# Mutating a nanobody against an NlpC/P60 family protein

## The starting design

The starting design is a 113-residue nanobody (VHH) set against an NlpC/P60 family protein from Erythrobacteraceae, possibly a single domain of it. All structures and outcomes here are computational predictions, and none has been confirmed by experiment.

Target sequence: MSAGTSEAARLVEAARSMIGCPFLLFGRNPATGLDCIGLVAACLAAIGREHFAPVGYGLRNRSIDGLLDCAVRSGFVPVSGPLRPGDIALVGPAPGQHHLLVIEQPRAVIHAHAGLRRVVREPVAGELDRIMHWRLGPREGA

Starting nanobody: DVQLQASGGGSVQAGGSLRLSCVASQNISSLPVAGWYRQVPGSQRERVALIYKDFTEYAGSVEGRFTISRDNAKNSIYLQMNNLKPEDSAVYYCRAWGSGSYWGQGTQVTVSS

Modelled complex:
Amino acid sequence: MSAGTSEAARLVEAARSMIGCPFLLFGRNPATGLDCIGLVAACLAAIGREHFAPVGYGLRNRSIDGLLDCAVRSGFVPVSGPLRPGDIALVGPAPGQHHLLVIEQPRAVIHAHAGLRRVVREPVAGELDRIMHWRLGPREGA
Amino acid sequence: DVQLQASGGGSVQAGGSLRLSCVASQNISSLPVAGWYRQVPGSQRERVALIYKDFTEYAGSVEGRFTISRDNAKNSIYLQMNNLKPEDSAVYYCRAWGSGSYWGQGTQVTVSS
């Protein structure tokens, strides 16, 4: 019996297990490298969810169309209100740059950091300024 | 390069309504996320509304009074503003995200008591 661990909590634990994985643009394999999309996909795989990621696209290519479609197809729903653990947030740290963060807790995120060349956990001062965020919805048909 | 043109601002009495429009220079379907921001002189711009397909999000101060919508056939994003209050007075800007992030020119809304 699961000890009351929610799917959101399992997603966060999967993200924690990826800390230190190498960064690789278009990377989808924790052993060889992940980008921000690859991190989310690897987390979904680790918790037994089907996942869909855009082929050949990274958020650093400035397009969000494929990412938005794949998030919905992967079972994430857009939500409003406060961030919760297990949410995925889309941010734009610079014009034309977009990045995905896994929300570990209200003031901490896990993400594939290109500059540090690995998946890291970072504290967030204040309220996270995001474009939008998603929450993993119920599994359809177990 | 996408250009956005905001219009529809003006002066209105408290309790009144205005509809802002934002027209894009190219097919807005390539801009899946759009929003409206407002700015009072001396302050940072604040987001008041966001739209993505069926999903909408509003700032608490305008929820229930403002409605964002889009019409891809007209390459337009709208903000219907009802029950306006003096604190809604600001310059309003539209914004859209796609391959990049784009801002419209502002349109002034002035609500007198």

Residues are numbered sequentially along each chain, without an antibody numbering scheme.

The nanobody sits on a largely hydrophobic surface. In CDR1, P32 rests against target I64, D65 and L68. In CDR2, Y52 lies on target L68 and M132, F55 covers target P78, V79, S80 and M132, and E57 touches target S80. Target I131 meets W97 of CDR3 and takes a backbone hydrogen bond from framework R47. Each round mutates the parent, meaning the best design so far.

## Round 1: V33A and Y52F

The V33A/Y52F variant, modelled with the target, is seemingly a much weaker binder. In the parent, V33 grazes target I64, L68, I131 and M132, while Y52 presses on L68 and M132. The variant has no reliable pose, so its contacts cannot be read. Alanine may leave a gap over the hydrophobic patch, and phenylalanine gives up a hydroxyl, but the two effects cannot be separated.

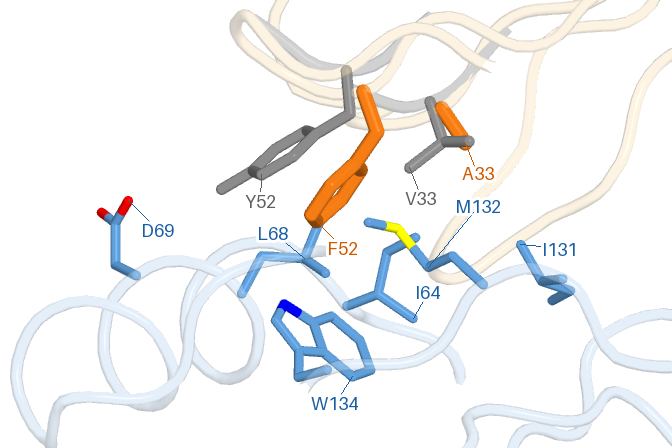
Y52F and V33A overlaid on the parent's pose near target I64, L68, I131 and M132, with old side chains in gray, new ones in orange and target residues in blue. In every panel, a dashed line is a polar contact in that particular model; the text counts only contacts that most of the models share.

## Round 2: P32F and E57D

With P32F and E57D installed, the binder is predicted to prove far inferior. P32 normally fits against target I64, D65 and L68, and E57 reaches target S80. The variant finds no dependable placement. Phenylalanine trades a compact, rigid ring for a bulky side chain, and aspartate shortens the acid's reach. Either could be responsible.

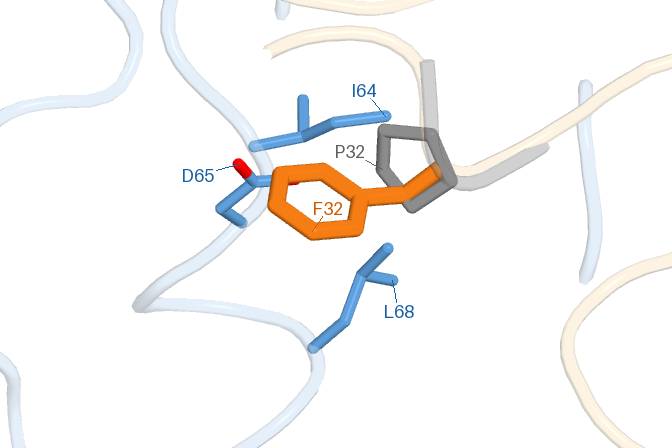
P32F overlaid on the parent's pose beside target I64, D65 and L68.

## Round 3: F55L

Checked in silico, F55L looks like a major downgrade in predicted binding. The parent's ring spans target P78, V79, S80 and M132, whereas the leucine variant cannot be placed with confidence. Leucine is also hydrophobic, so this single mutation suggests that the site depends on the broad, flat shape of the ring.

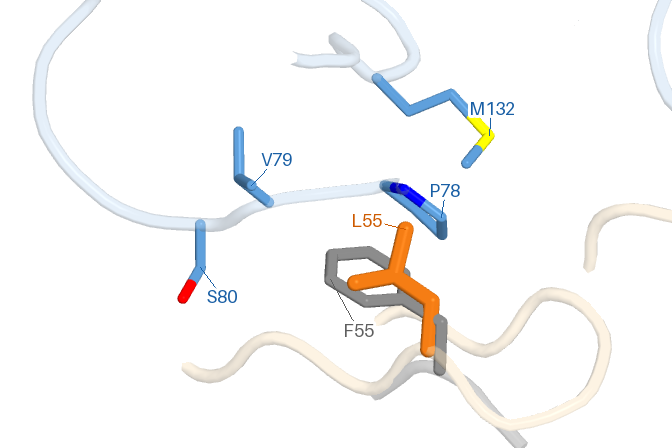
F55L overlaid on the parent's pose beside target P78, V79, S80 and M132.

## Round 4: Y52W

The Y52W variant's predicted binding outperforms the parent's. Tryptophan keeps tyrosine's contacts with target L68 and M132 and extends to V72 and P78. The larger indole probably fills more of the hydrophobic space between the target's helix and strands. The gain comes despite binder R47 now lying near the like-charged target R130. Y52W is carried forward.

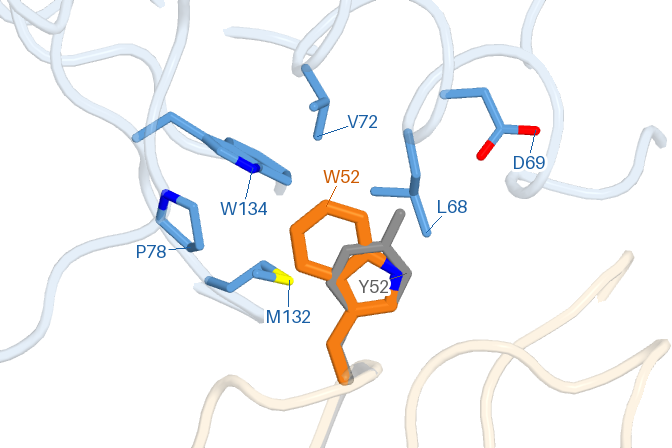
Y52W among target L68, V72, P78 and M132.

## Round 5: W97L and S101D

Modelled in the complex, the W97L/S101D variant is seemingly a stronger binder. Both positions are in CDR3. Where W97 lay on target I131, leucine turns to target I64. S101 had no lasting contact, but aspartate rests against target H98 and hydrogen bonds to it, a natural pairing of carboxylate and imidazole.

Elsewhere, binder V33 settles on target L68, L50 meets target I131, and R47 bonds to the backbone of target R130, while P32 loses its packing. The smaller residue at 97 and the new polar anchor may both help, and neither is tested alone. Both are carried forward.

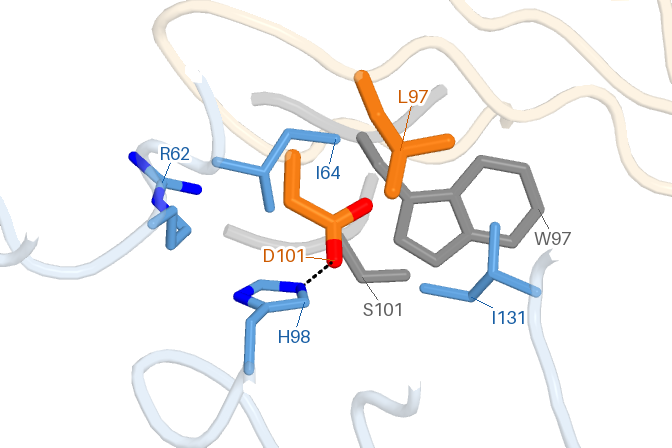
W97L and S101D near target I64, H98 and I131.

## Round 6: F55Y and G100N

With F55Y and G100N installed, the binder is expected to be far inferior. Tyrosine holds target P78 and V79 and adds a hydrogen bond to the V79 backbone, but lets go of S80 and M132. Binder E57 also loses its bond to the backbone of target G81 and its salt bridge with target R130. In CDR3, G100 skims target R62 and S63, and asparagine only skims R62. The new hydrogen bond seems a poor exchange for the contacts lost, though either mutation could drive the drop.

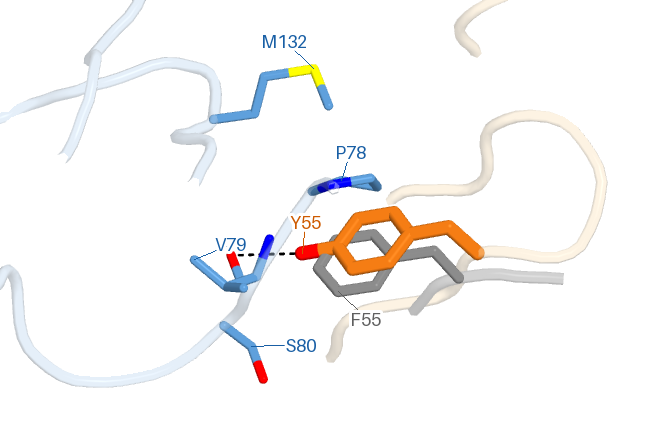
F55Y beside target P78, V79, S80 and M132.

## Round 7: G98E and S99F

In silico, G98E with S99F looks like a steep downgrade in predicted binding. The parent's CDR3 is held by its main chain: G98 bonds to the backbone of target I64, and the backbone of S99 bonds to target D65. Glutamate makes only glancing contacts, and phenylalanine lies on target L59, N61, R62 and S63. Binder D101 loses its hydrogen bond to target H98. The larger side chains probably displace the loop, and a new salt bridge from binder K53 to target D69 does not compensate.

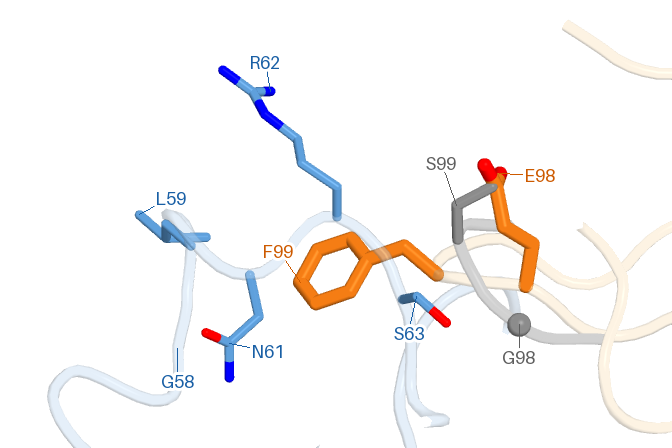
S99F and G98E near target L59, N61, R62 and S63, with the parent overlaid on the variant's pose.

## Round 8: F55V

The F55V variant's modelled binding underperforms the parent's. Valine touches only target P78, giving up the ring's contacts with V79, S80 and M132. As with leucine, an aliphatic side chain appears unable to stand in for the ring. The penalty is milder than in round 3, but the parents differ, so this does not rank valine above leucine.

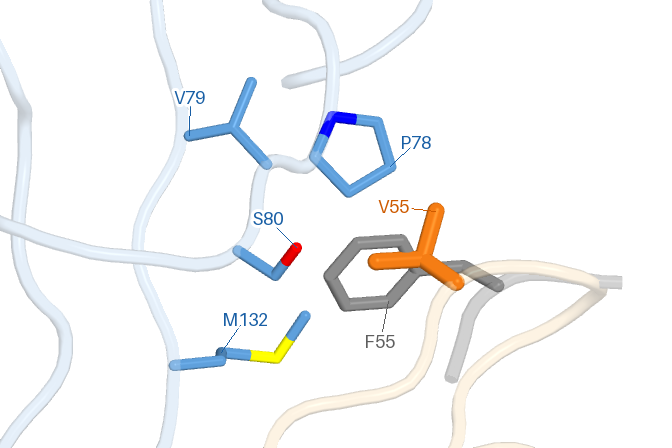
F55V beside target P78, V79, S80 and M132.

## Round 9: G100T and Y102W

The G100T/Y102W variant, modelled with the target, appears to be a much weaker binder. Threonine just brushes target R62, much as glycine did, and tryptophan loses Y102's faint contact with that residue. Binder E57 drops its bond to the backbone of target G81. These small changes do not explain so large a loss. CDR3 may need glycine's conformational freedom at 100, but the pair cannot establish that.

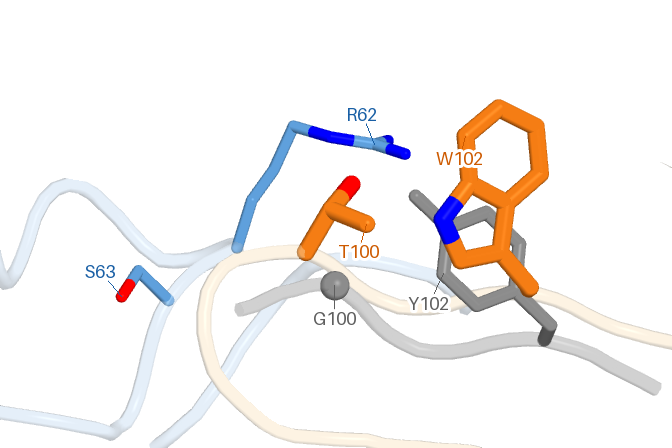
G100T and Y102W near target R62 and S63.

## Round 10: G98N

With G98N installed, the binder is predicted to be far inferior. Glycine's main-chain hydrogen bond to target I64 gives way to a backbone bond with target H98. Packing also lapses between binder V33 and target L68, binder F55 and target S80, and binder R95 and target I131. This single mutation agrees with round 7: a side chain at 98 probably keeps the loop from lying close enough to pair with the I64 backbone.

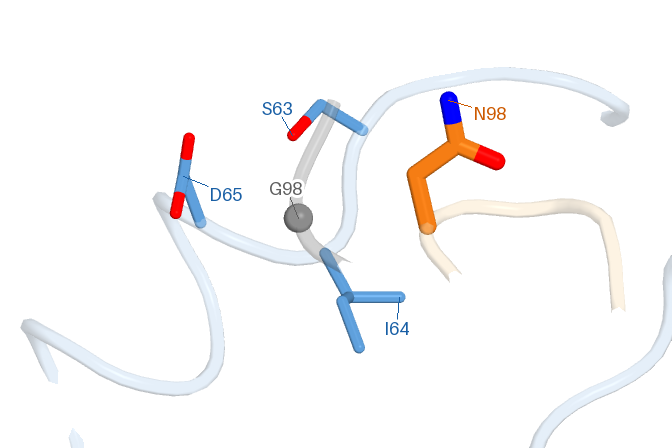
G98N beside target S63, I64 and D65.

## Round 11: L50H

Checked computationally, L50H looks like a downgrade in predicted binding. Leucine, in CDR2, lies on target I131 and M132, while histidine keeps only I131. Binder R47 trades its bond to the I131 backbone for salt bridges with target E127 and D129, and W52 leaves target V72. A polar ring likely suits this nonpolar spot poorly, and the new charge pairs do not make up for it.

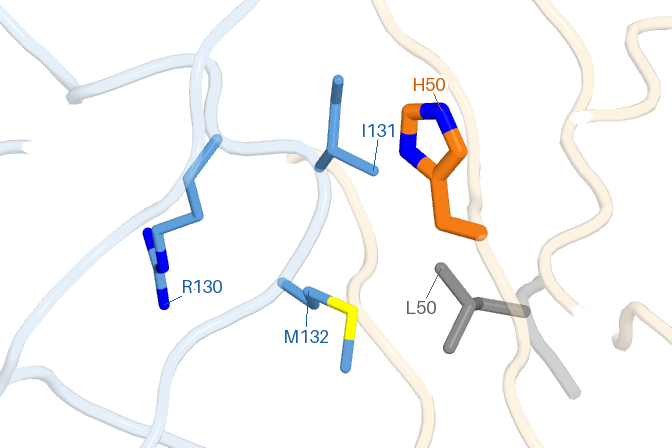
L50H beside target R130, I131 and M132.

## Round 12: S30G and D101S

Predicted binding of the S30G/D101S variant falls far short of the parent's. Position 30, in CDR1, only grazes target D65 with either residue. Serine at 101 gives up aspartate's hold on target H98 and makes a backbone hydrogen bond to target R62, while binder F55 comes off target M132. Losing the H98 anchor is the likelier cause, although glycine could also loosen CDR1.

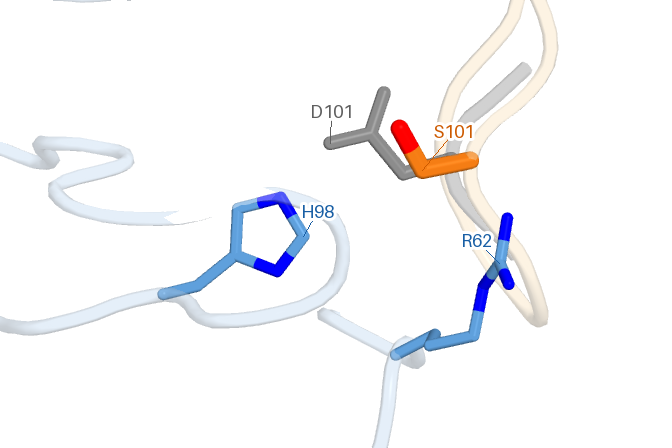
D101S near target R62 and H98.

## Round 13: G100S and D101Y

Modelled in the complex, the G100S/D101Y variant is seemingly a far weaker binder. It has no trustworthy pose, so new contacts are unknown. Serine replaces the glycine next to target R62 and S63, and a bulky neutral ring replaces the acid that bonds to target H98. Both positions have changed in earlier losing pairs, and the blame cannot be divided.

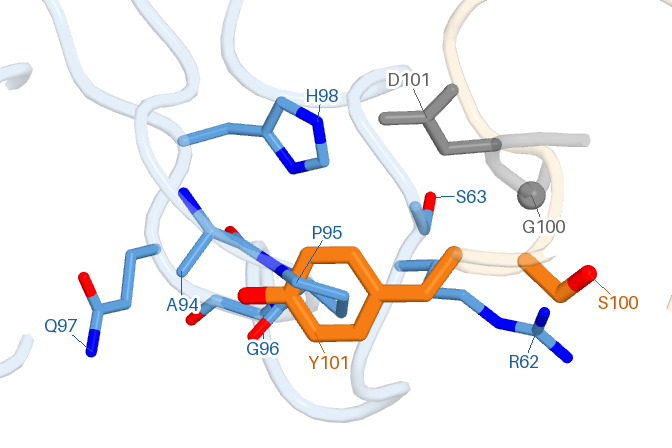
D101Y and G100S overlaid on the parent's pose near target R62, S63, P95 and H98.

## Round 14: P32D and F55L

With P32D and F55L installed, the binder is expected to prove far inferior. In this parent, P32 is only in light contact with target L68, while F55 still covers target P78, V79, S80 and M132. No convincing pose emerges. F55L was damaging alone in round 3 and may be enough here. Aspartate at 32 could add repulsion from target D65.

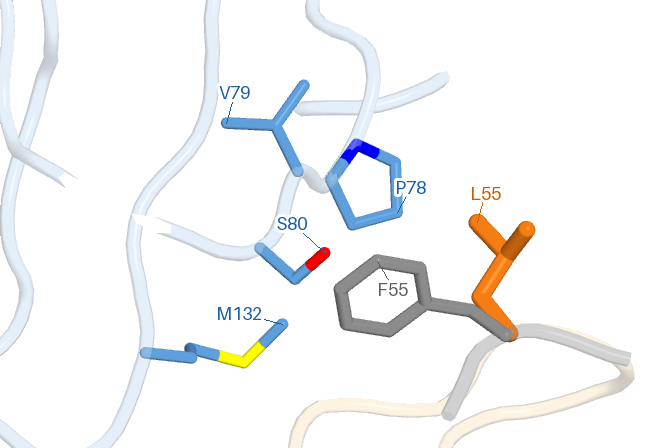
F55L beside target P78, V79, S80 and M132.

## Round 15: L50V and L97I

In silico, L50V with L97I looks like an upgrade in predicted binding. Valine retreats from target I131 and M132, keeping only a light touch on I131. Isoleucine retains leucine's contact with target I64 and adds H98 and I131. Binder V33 gains target I64 and W52 regains target L68, while F55 leaves target S80.

Isoleucine's branching seems to fit between I64 and I131, and the shorter valine may let its neighbours settle without introducing polarity. Their shares of the gain are unresolved. Both are carried forward.

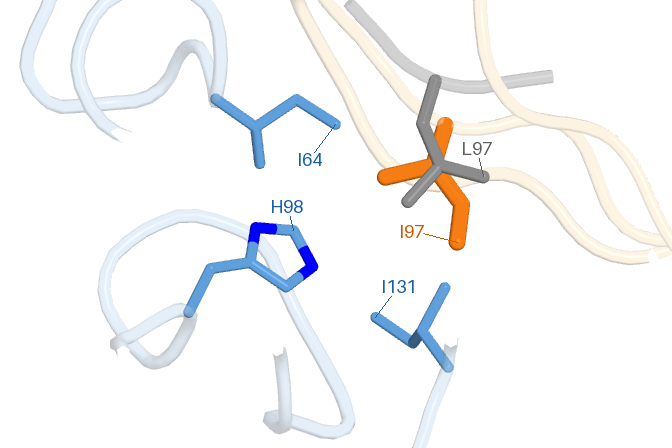
L97I among target I64, H98 and I131.

## Round 16: P32S

The P32S variant's modelled binding falls well below the parent's. Proline grazes target L68, and serine instead grazes D65. Binder V50 picks up target M132, but D101 loses its hydrogen bond to target H98. The contacts at 32 are too slight to account for the drop. Proline may instead hold CDR1 in shape, which would also fit the pairs containing P32F and P32D.

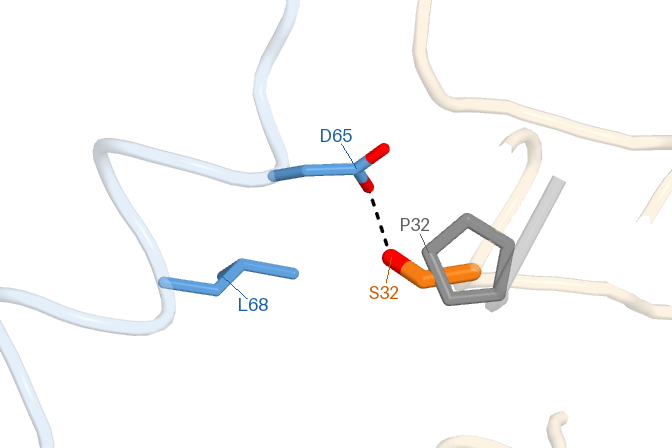
P32S beside target D65 and L68.

## Round 17: F55T and D101N

The F55T/D101N variant, modelled with the target, looks to be a much weaker binder, and its placement is uncertain. Threonine removes the ring that lies on target P78, V79 and M132. Asparagine keeps aspartate's size but removes the charge beside target H98. With both changed together, this does not show whether the charge itself is needed.

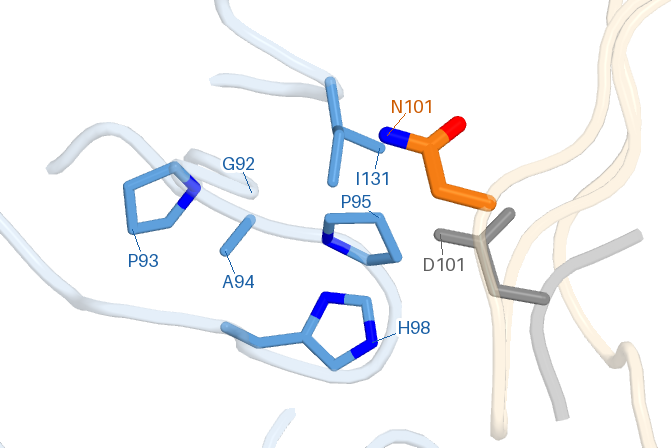
D101N near target P95, H98 and I131.

## Round 18: F55Y and D101S

With F55Y and D101S installed, the binder is predicted to be far inferior. This time tyrosine keeps target P78, V79 and M132 and adds hydrogen bonds to the backbones of V79 and S80. Serine merely brushes target P95, G96 and H98, losing aspartate's hydrogen bond, and binder E57 releases the backbone of target G81. Since position 55 looks well engaged, suspicion falls on D101S, as in round 12, though tyrosine may be what disturbs E57.

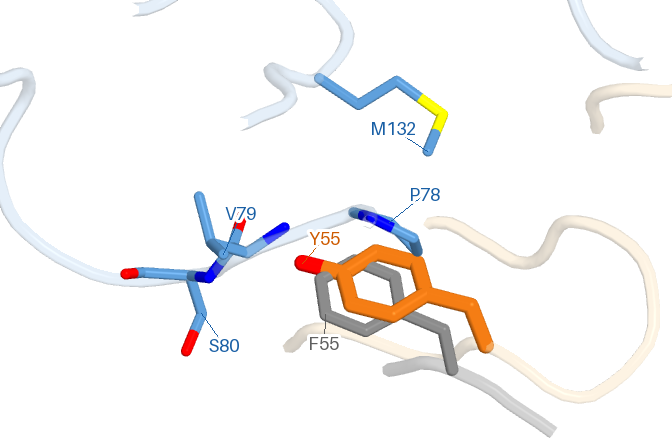
F55Y beside target P78, V79, S80 and M132.

## The best design

The round 15 design is the best overall. It differs from the start by L50V, Y52W, W97I and S101D, and is predicted to bind far better, with a confidently modelled interface.

Final nanobody: DVQLQASGGGSVQAGGSLRLSCVASQNISSLPVAGWYRQVPGSQRERVAVIWKDFTEYAGSVEGRFTISRDNAKNSIYLQMNNLKPEDSAVYYCRAIGSGDYWGQGTQVTVSS

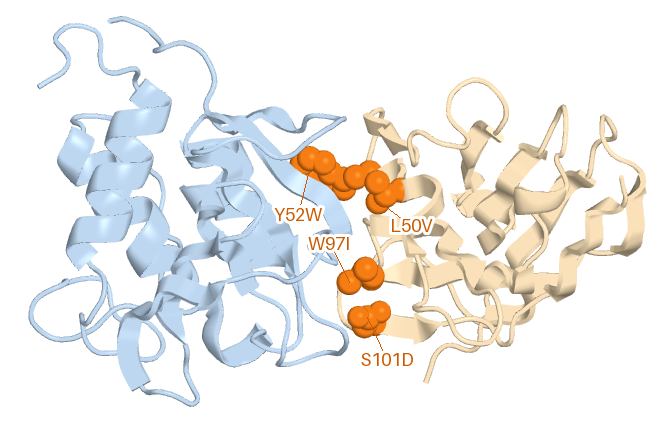
The whole final complex, with the target in pale blue, the binder in pale orange and the side chains that differ from the start as orange spheres.

## What the target wants

The predictions favor close hydrophobic packing at the centre of the site. Tryptophan at binder 52 spans target L68, V72, P78, M132 and W134, and phenylalanine at 55 covers target P78, V79 and M132. Branched aliphatic residues complete the patch: V33 on target I64, L68 and M132, and I97 on target I64, H98 and I131. Position 50 appears to suit a modest nonpolar side chain.

Around this core, the models favor aspartate at 101 against target H98 and glycine at 98 to pair with the backbone of target I64. Binder E57 bonds to the backbone of target G81 and forms a salt bridge with target R130, while binder R47 and R95 engage target I131.

The predictions argue against replacing P32 or G98, putting an aliphatic residue at 55, or placing histidine at 50. Every variant that replaces G100 or D101, or has tyrosine at 55, also fares badly, though always with a second mutation. New hydrogen bonds and salt bridges do not rescue a modelled design that gives up its existing packing or anchors.